# Tuning a minibinder against a Brachyspira protein

The target is a nucleotide modification associated domain-containing protein from Brachyspira, or possibly one domain of it. Its binding site is a helical surface where lysines surround an exposed phenylalanine.

Target sequence: MMFKKGYLNMNKEELITNKINSLKCRGKYNLDIKESISNMLFNFTKLKHKILKGNYKVKNNLNKLIHYAVNVSLLKQYNYIGYEDIKNKYEELEKLLIKKNTDYGNSFDKTLDEYGLNIALVRIEDKINRFKNLKDKADHKVDEDLKDTILDIAGYGVLFAIYLENKEDK

The starting minibinder, 65 residues long: DRLEDMTEEERQEIFEKAKKELIEKAKGLDDDDDIIDASSKVYSKRSDVVTFDKMESVLDDLLNR

A model of the two together, with the target as the first chain:
């Protein structure tokens, strides 16, 4: 490489923006919330199963987990969604992740470096389990908690995908 | 006439049919990802009646066979 390694290192906000941009170009319009929930849950199952067996070729599983979490978030609010809805939700997620990185530094990566990458599975699974416990309850407070929980699934998914992609580049 | 009016016996019958369908689909599948994909498809058809946890329990038994 003609350029020094420093020119290829991006800060965390740039990595978040780049990952979000790649994800929002793949948006599918899914009007069936049951199918979206199933895909979100079972793509996490595939991710967990692979990681626990030492298989880190999980980019597709993570991208699908994130995508279907975004769809579920929108379909909990709207009967019909289009590309612009998906794009706007990804931009909302981007802003959230950048703000949290500014407020707390790069604590996600530091925690994974210190305790191991399975911590990401624990973080996502806690949110998956909360979603499963809440999804069938009819309550205004529960609906707001579900919205936050689904957004957290997507957010941890993005951070984990970035983490794994950076480790592969080493 | 919504699924909320369904009796527990009716829910159990649908689950038992889903379980049998998954076990049959899993015959001849050696790759765990394929078994997990089959579970997702079976669950998706009945996700308003069968809980994820019930279908996941069937899947766990198949993966630990």
């Amino acid at each position: 490489m003609m350029f020094k390694k420093g020119y290829l290192n991006m800060n965390k906000e740039e990595l978040i923006t780049n990952k979000i941009n790649s994800l929002k170009c793949r948006g599918k319009y899914n009007l069936d919330i049951k199918e979206s929930i199933s895909n979100m849950l079972f793509n996490f199952t595939k991710l967990k199963h692979k990681i626990l067996k030492g298989n880190y070729k999980v980019k597709n599983n993570l991208n699908k987990l994130i995508h279907y979490a975004v769809n579920v978030s929108l379909l909990k609010q709207y009967n019909y969604i289009g590309y612009e809805d998906i794009k706007n939700k990804y931009e909302e997620l981007e802003k959230l992740l950048i703000k949290k990185n500014t407020d707390y530094g790069n604590s996600f990566d530091k925690t994974l470096d210190e305790y191991g990458l399975n911590i990401a599975l624990v973080r996502i699974e806690d949110k998956i389990n909360r979603f499963k416990n809440l999804k069938d309850k009819a309550d205004h407070k529960v609906d707001e908690d579900l919205k936050d929980t689904i957004l957290d699934i997507a957010g941890y998914g993005v951070l984990f995908a970035i983490y794994l992609e950076n480790k592969e580049d080493k | 006439d919504r699924l909320e009016d369904m009796t527990e016996e009716e829910r159990q019958e649908i689950f038992e049919k889903a379980k049998k369908e998954l076990i049959e689909k899993a015959k001849g599948l050696d790759d765990d990802d394929d078994i997990i994909d089959a579970s997702s498809k079976v669950y998706s058809k009945r996700s308003d009646v069968v809980t994820f946890d019930k279908m996941e329990s069937v899947l766990d038994d198949l993966l630990n066979r």

The binder's second and third helices cover target Phe42, while its acidic side chains pair with the lysines. Each trial alters the best design so far, and changes carry forward only where stated. All structures and outcomes here are computed, with nothing measured.

## Isoleucine 36 to valine

Binder Ile36 rests against target Phe42, Lys46 and His49. Is the valine variant a tighter or a looser binder?

Much looser, by prediction, with no reliable placement on the target. Losing a methyl group may weaken packing that this version of the interface needs.

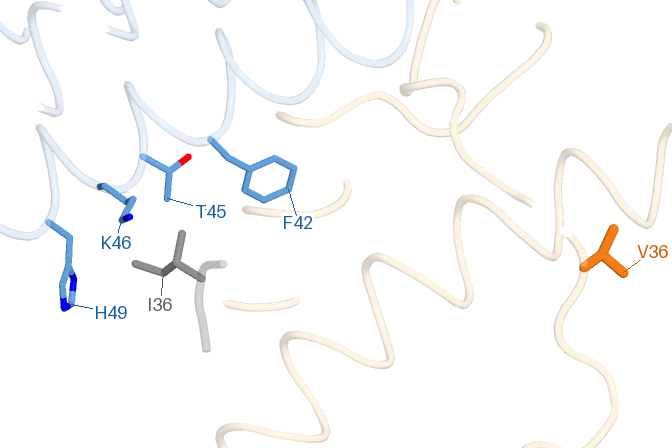
Isoleucine 36 to valine, overlaid on the earlier pose (old side chain gray, new orange), with target Phe42, Thr45, Lys46 and His49 in blue. The close-ups each come from a single predicted structure, whose polar contacts are dashed; the discussion ignores those that don't recur across predictions.

## Serine 47 to arginine

Ser47, in a binder loop, grazes target Lys34. Does arginine damage the interface?

Yes, predicted binding suffers. Arginine lies against Lys34, and binder Ser39 loses contact with target Phe42. Repulsion between the positive charges is a plausible cause.

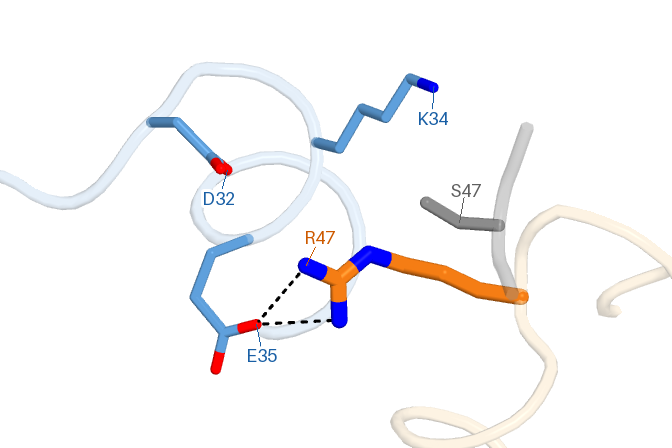
Serine 47 to arginine, near target Asp32, Lys34 and Glu35.

## Aspartate 48 to phenylalanine, phenylalanine 52 to methionine

Binder Asp48 forms a salt bridge with target Lys34, while Phe52 nestles against target Leu41, Phe42 and Lys132. How does replacing both affect affinity?

Predicted affinity drops sharply, and no convincing complex emerges. Losing either the charge pair or the ring at 52 could be responsible.

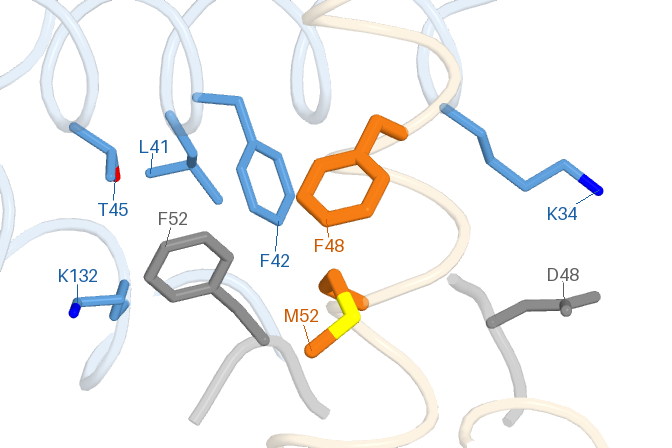
Methionine 52 and phenylalanine 48, overlaid on the earlier pose with target Lys34, Leu41, Phe42, Thr45 and Lys132.

## Phenylalanine 52 to aspartate, aspartate 53 to glutamate

Binder Phe52 covers target Leu41 and Phe42, and its neighbor Asp53 pairs with target Lys132. Do these changes tighten or loosen binding?

Modelled binding is far looser, and the pose is uncertain. Putting a charge against a hydrophobic patch is probably costly, though the glutamate may contribute.

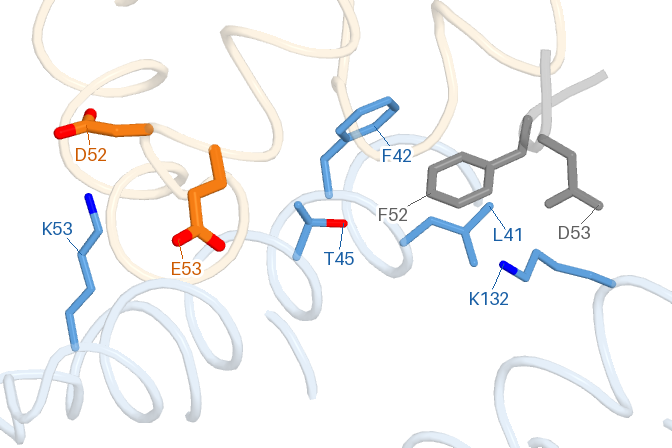
Aspartate 52 and glutamate 53, overlaid on the earlier pose with target Leu41, Phe42, Thr45, Lys53 and Lys132.

## Serine 39 to valine, phenylalanine 52 to valine

Binder Ser39 and Phe52 both touch target Phe42. Do valines here harm the interface?

Yes, binding is expected to suffer, and no dependable pose results. Valine may be too short to replace the ring, but its effect cannot be separated from the change at 39.

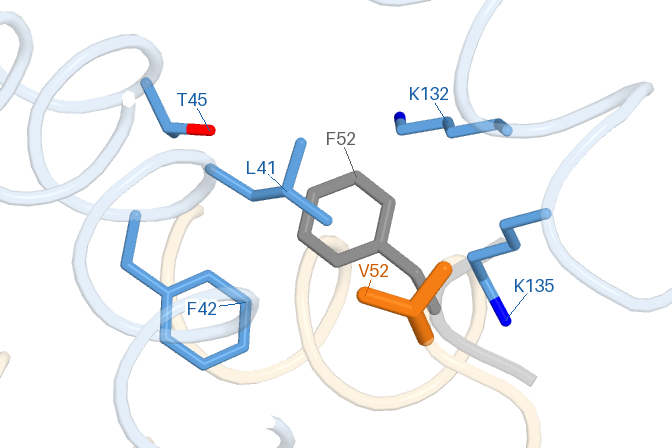
Phenylalanine 52 to valine, with target Leu41, Phe42, Thr45, Lys132 and Lys135.

## Aspartate 33 to asparagine, aspartate 48 to asparagine

Binder Asp33 and Asp48 form salt bridges with target Lys50 and Lys34, respectively. What do asparagines do to affinity?

Computed affinity falls steeply, leaving the placement unclear. Asparagine is similar in size but neutral, suggesting that charge matters at one or both positions.

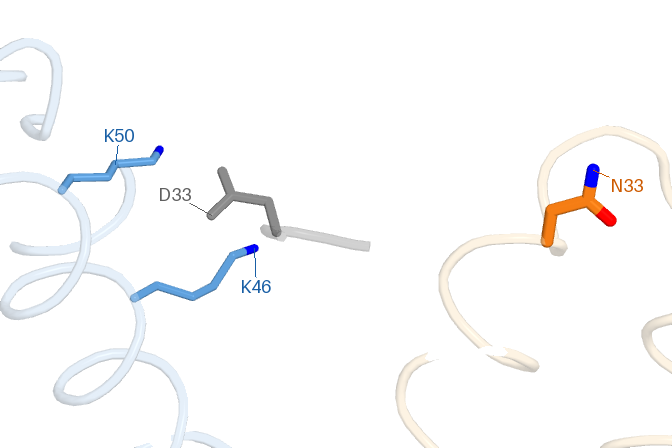
Aspartate 33 to asparagine, overlaid on the earlier pose with target Lys46 and Lys50.

## Aspartate 37 to valine

Asp37, on the binder's second helix, pairs with target Lys46. Is binding tighter or looser with valine?

The prediction is much looser, without a settled pose. Valine cannot form the salt bridge, which probably helps position this design.

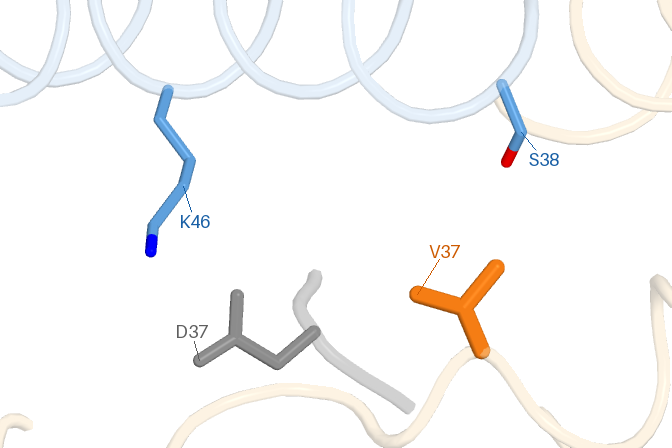
Aspartate 37 to valine, overlaid on the earlier pose with target Ser38 and Lys46.

## Aspartate 33 to glutamate, tyrosine 43 to threonine

Binder Asp33 meets target Lys46 and Lys50, while Tyr43 lies across target Ser38 and Phe42. Does this pair of changes hurt the interface?

Yes, predicted binding suffers badly, with no trustworthy pose. Glutamate keeps the charge, so the missing ring is the likelier cause.

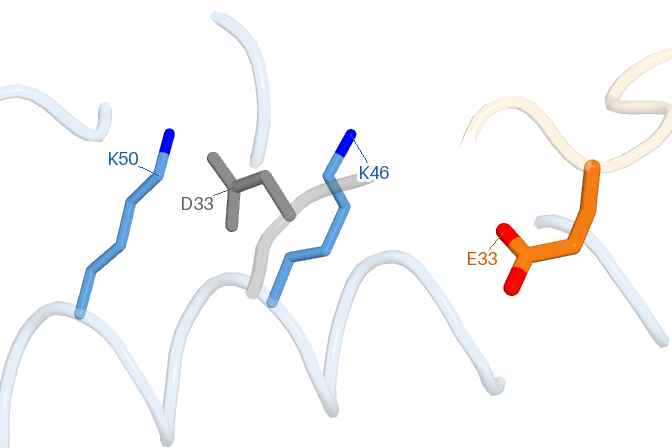
Aspartate 33 to glutamate, overlaid on the earlier pose with target Lys46 and Lys50.

## Aspartate 33 to glutamate, serine 44 to alanine

Binder Asp33 touches target Lys46 and pairs with Lys50; binder Ser44 only brushes target Lys34, Glu35 and Ser38. How does affinity respond to these changes?

Predicted affinity increases, and both carry forward. The contacts stay the same and do not explain the gain. Both new residues favor helices, so they may steady the second helix.

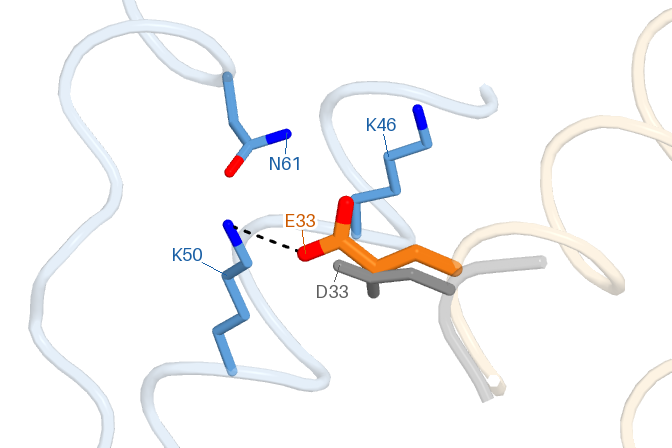
Aspartate 33 to glutamate, with target Lys46, Lys50 and Asn61.

## Threonine 51 to arginine, phenylalanine 52 to tyrosine

Binder Thr51, in a loop, touches target Asp136, and Phe52 sits against target Leu41, Phe42 and Lys132. Is this variant tighter or looser?

Far looser, as modelled. Tyrosine keeps the packing and hydrogen bonds to target Thr45, but arginine scarcely reaches Asp136. Binder Asp53 loses its bridge to Lys132 and sits near the like-charged Asp136, which may outweigh the new bond.

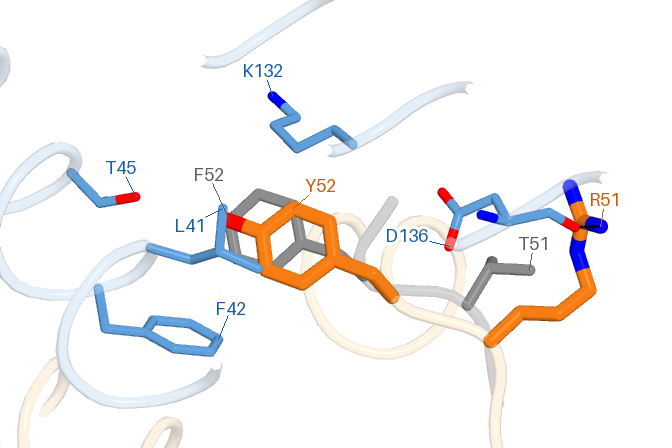
Tyrosine 52 and arginine 51, with target Leu41, Phe42, Thr45, Lys132 and Asp136.

## Serine 40 to isoleucine, aspartate 60 to leucine

Binder Ser40 hydrogen bonds to target Ser38 and touches Phe42. Asp60, on the binder's third helix, has no consistent partner. Do hydrophobic replacements damage the interface?

No, binding is predicted to benefit, and both are kept. Ile40 retains the backbone hydrogen bond and presses against target Ser38, Asn39 and Phe42, while Leu60 covers target Thr45 and His49. Broader hydrophobic contact probably helps, though neither change is tested alone.

Elsewhere, binder Asp32 leaves target His49 and Lys53 for Lys46, binder Glu33 hydrogen bonds to target Asn61, and binder Glu56 meets target Thr45.

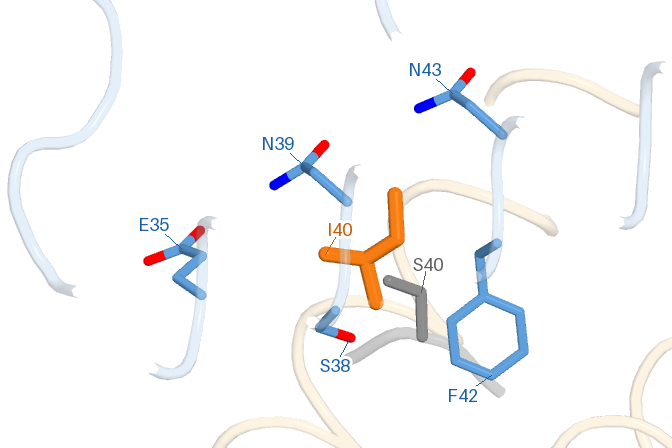
Serine 40 to isoleucine, with target Glu35, Ser38, Asn39, Phe42 and Asn43.

## Asparagine 64 to aspartate

Asn64, near the binder's end, hydrogen bonds to target Lys53. What is aspartate's effect on affinity?

Computed affinity rises, and the change stays. Asp64 forms a salt bridge with Lys53 and a hydrogen bond with target His49, so a negative charge seems to suit this basic edge.

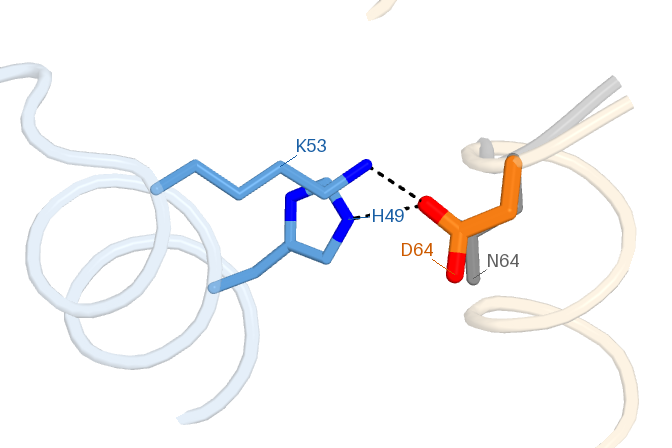
Asparagine 64 to aspartate, with target His49 and Lys53.

## Isoleucine 36 to valine

In the best design so far, binder Ile36 leans only on target Lys46. Does valine make this design tighter or looser?

Tighter, by prediction, so it is retained. Val36 touches target Phe42 as well as Lys46. The same change fared very poorly in the starting design; the intervening changes may have shifted the fit toward a smaller side chain.

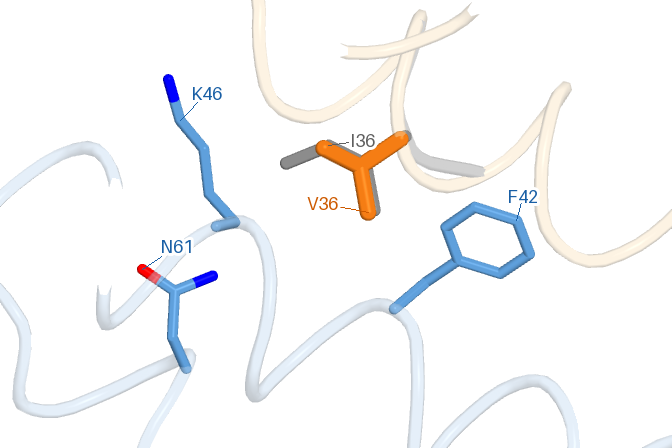
Isoleucine 36 to valine, with target Phe42, Lys46 and Asn61.

## Glutamate 4 to glutamine, tyrosine 43 to leucine

Binder Glu4 makes no lasting target contact, whereas Tyr43 covers target Ser38 and Phe42. Do these changes weaken the interface?

Yes, modelled binding suffers. Gln4 remains unengaged, Leu43 reaches only Phe42, and binder Ile40 loses its backbone hydrogen bond to Ser38. Leucine probably covers too little of this surface.

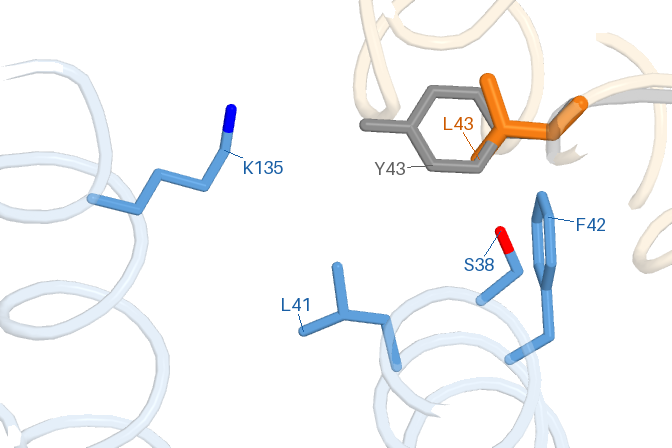
Tyrosine 43 to leucine, with target Ser38, Leu41, Phe42 and Lys135.

## Glutamate 33 to tryptophan, isoleucine 40 to leucine

Binder Glu33 engages target Lys50 and Asn61, and Ile40 fits against target Ser38, Asn39 and Phe42. What happens to affinity when both change?

Predicted affinity plunges, with no clear bound arrangement. Tryptophan trades a charge for bulk, and leucine's different branching may also fit poorly.

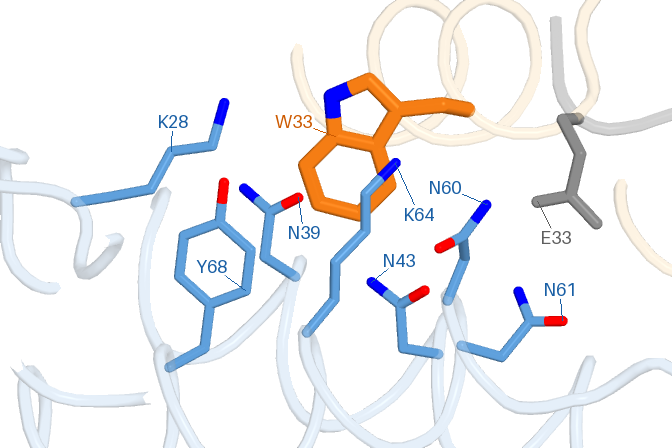
Glutamate 33 to tryptophan, with target Lys28, Asn39, Asn43, Asn60, Asn61, Lys64 and Tyr68.

## Aspartate 53 to methionine

Binder Asp53 forms a salt bridge with target Lys132. Does methionine give a tighter or a looser binder?

A much looser one is predicted. Met53 finds no stable partner, and binder Asp48 loses its bridge to target Lys34. New contacts from binder Ser47 and Val49 to target Lys135 and Lys132, respectively, apparently cannot replace the charge pairs.

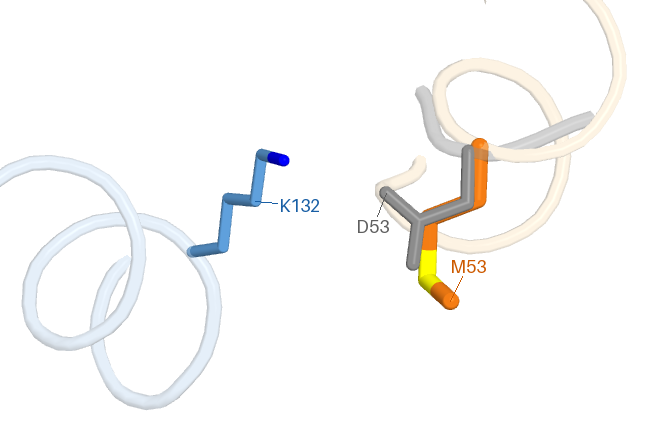
Aspartate 53 to methionine, with target Lys132.

## Glutamate 33 to tryptophan, phenylalanine 52 to isoleucine

Binder Glu33 reaches target Lys50 and Asn61, while Phe52 meets target Leu41, Phe42 and Lys132. Does replacing them damage the interface?

Yes, binding is expected to suffer greatly, and the pose is unresolved. The lost salt bridge, the lost ring at 52 or both could explain it.

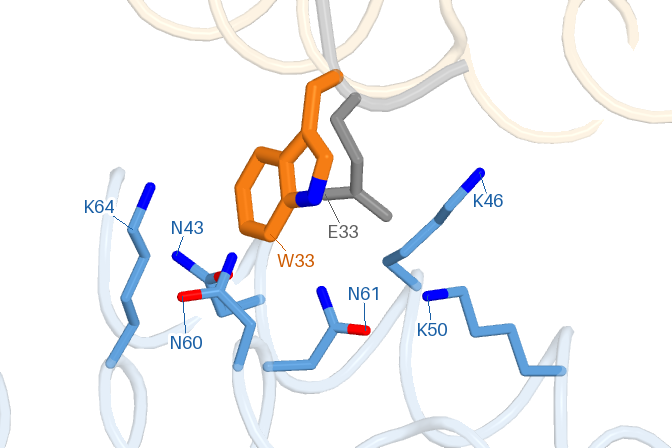
Glutamate 33 to tryptophan, with target Asn43, Lys46, Lys50, Asn60, Asn61 and Lys64.

## Isoleucine 40 to methionine, methionine 55 to arginine

Binder Ile40 sits against target Ser38, Asn39 and Phe42, while binder Met55 just skims Phe42. How do these changes affect affinity?

Computed affinity decreases sharply, with no reliable pose to inspect. Flexible methionine may pack less snugly, and arginine adds positive charge near a lysine-rich surface.

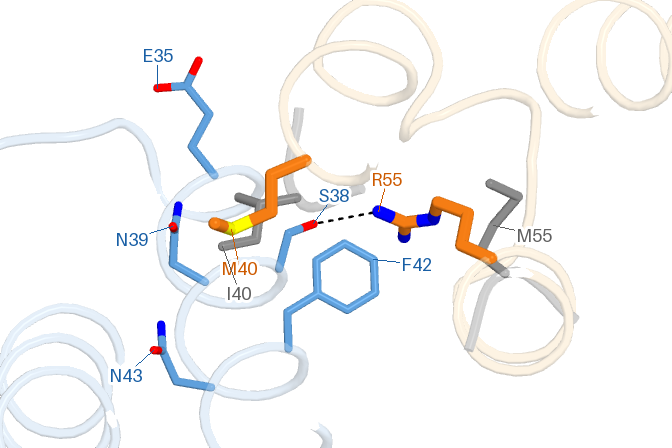
Methionine 40 and arginine 55, with target Glu35, Ser38, Asn39, Phe42 and Asn43.

## What this target wants from a binder

The best design overall carries Glu33, Val36, Ile40, Ala44, Leu60 and Asp64. It is predicted to bind far better than the start, with a confidently modelled interface.

Its sequence: DRLEDMTEEERQEIFEKAKKELIEKAKGLDDDEDIVDASIKVYAKRSDVVTFDKMESVLLDLLDR

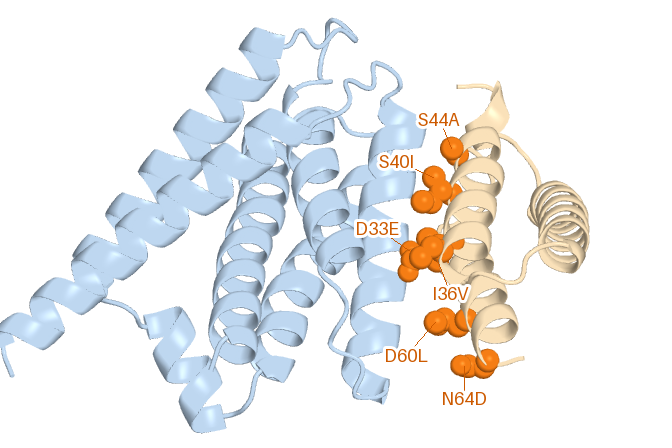
The final complex, with the target pale blue, the binder pale orange and side chains that differ from the start as orange spheres.

The predictions favor a largely hydrophobic cover over target Phe42, built from binder Val36, Ser39, Ile40, Tyr43, Phe52 and Leu59. Binder Leu60 and Leu63 extend it toward target His49. Phenylalanine at 52 and tyrosine at 43 look worth keeping: every variant replacing either fares worse, although each also carries another change. The preferred size at 36 depends on the surrounding design.

Around that center, the predictions favor acidic side chains at binder positions 32, 33, 48, 53 and 64, facing target Lys46, Lys50, Lys34, Lys132 and Lys53, respectively. They argue against trading away such salt bridges for neutral or bulky residues, shrinking the aromatic side chains, or placing arginine near the target's lysines.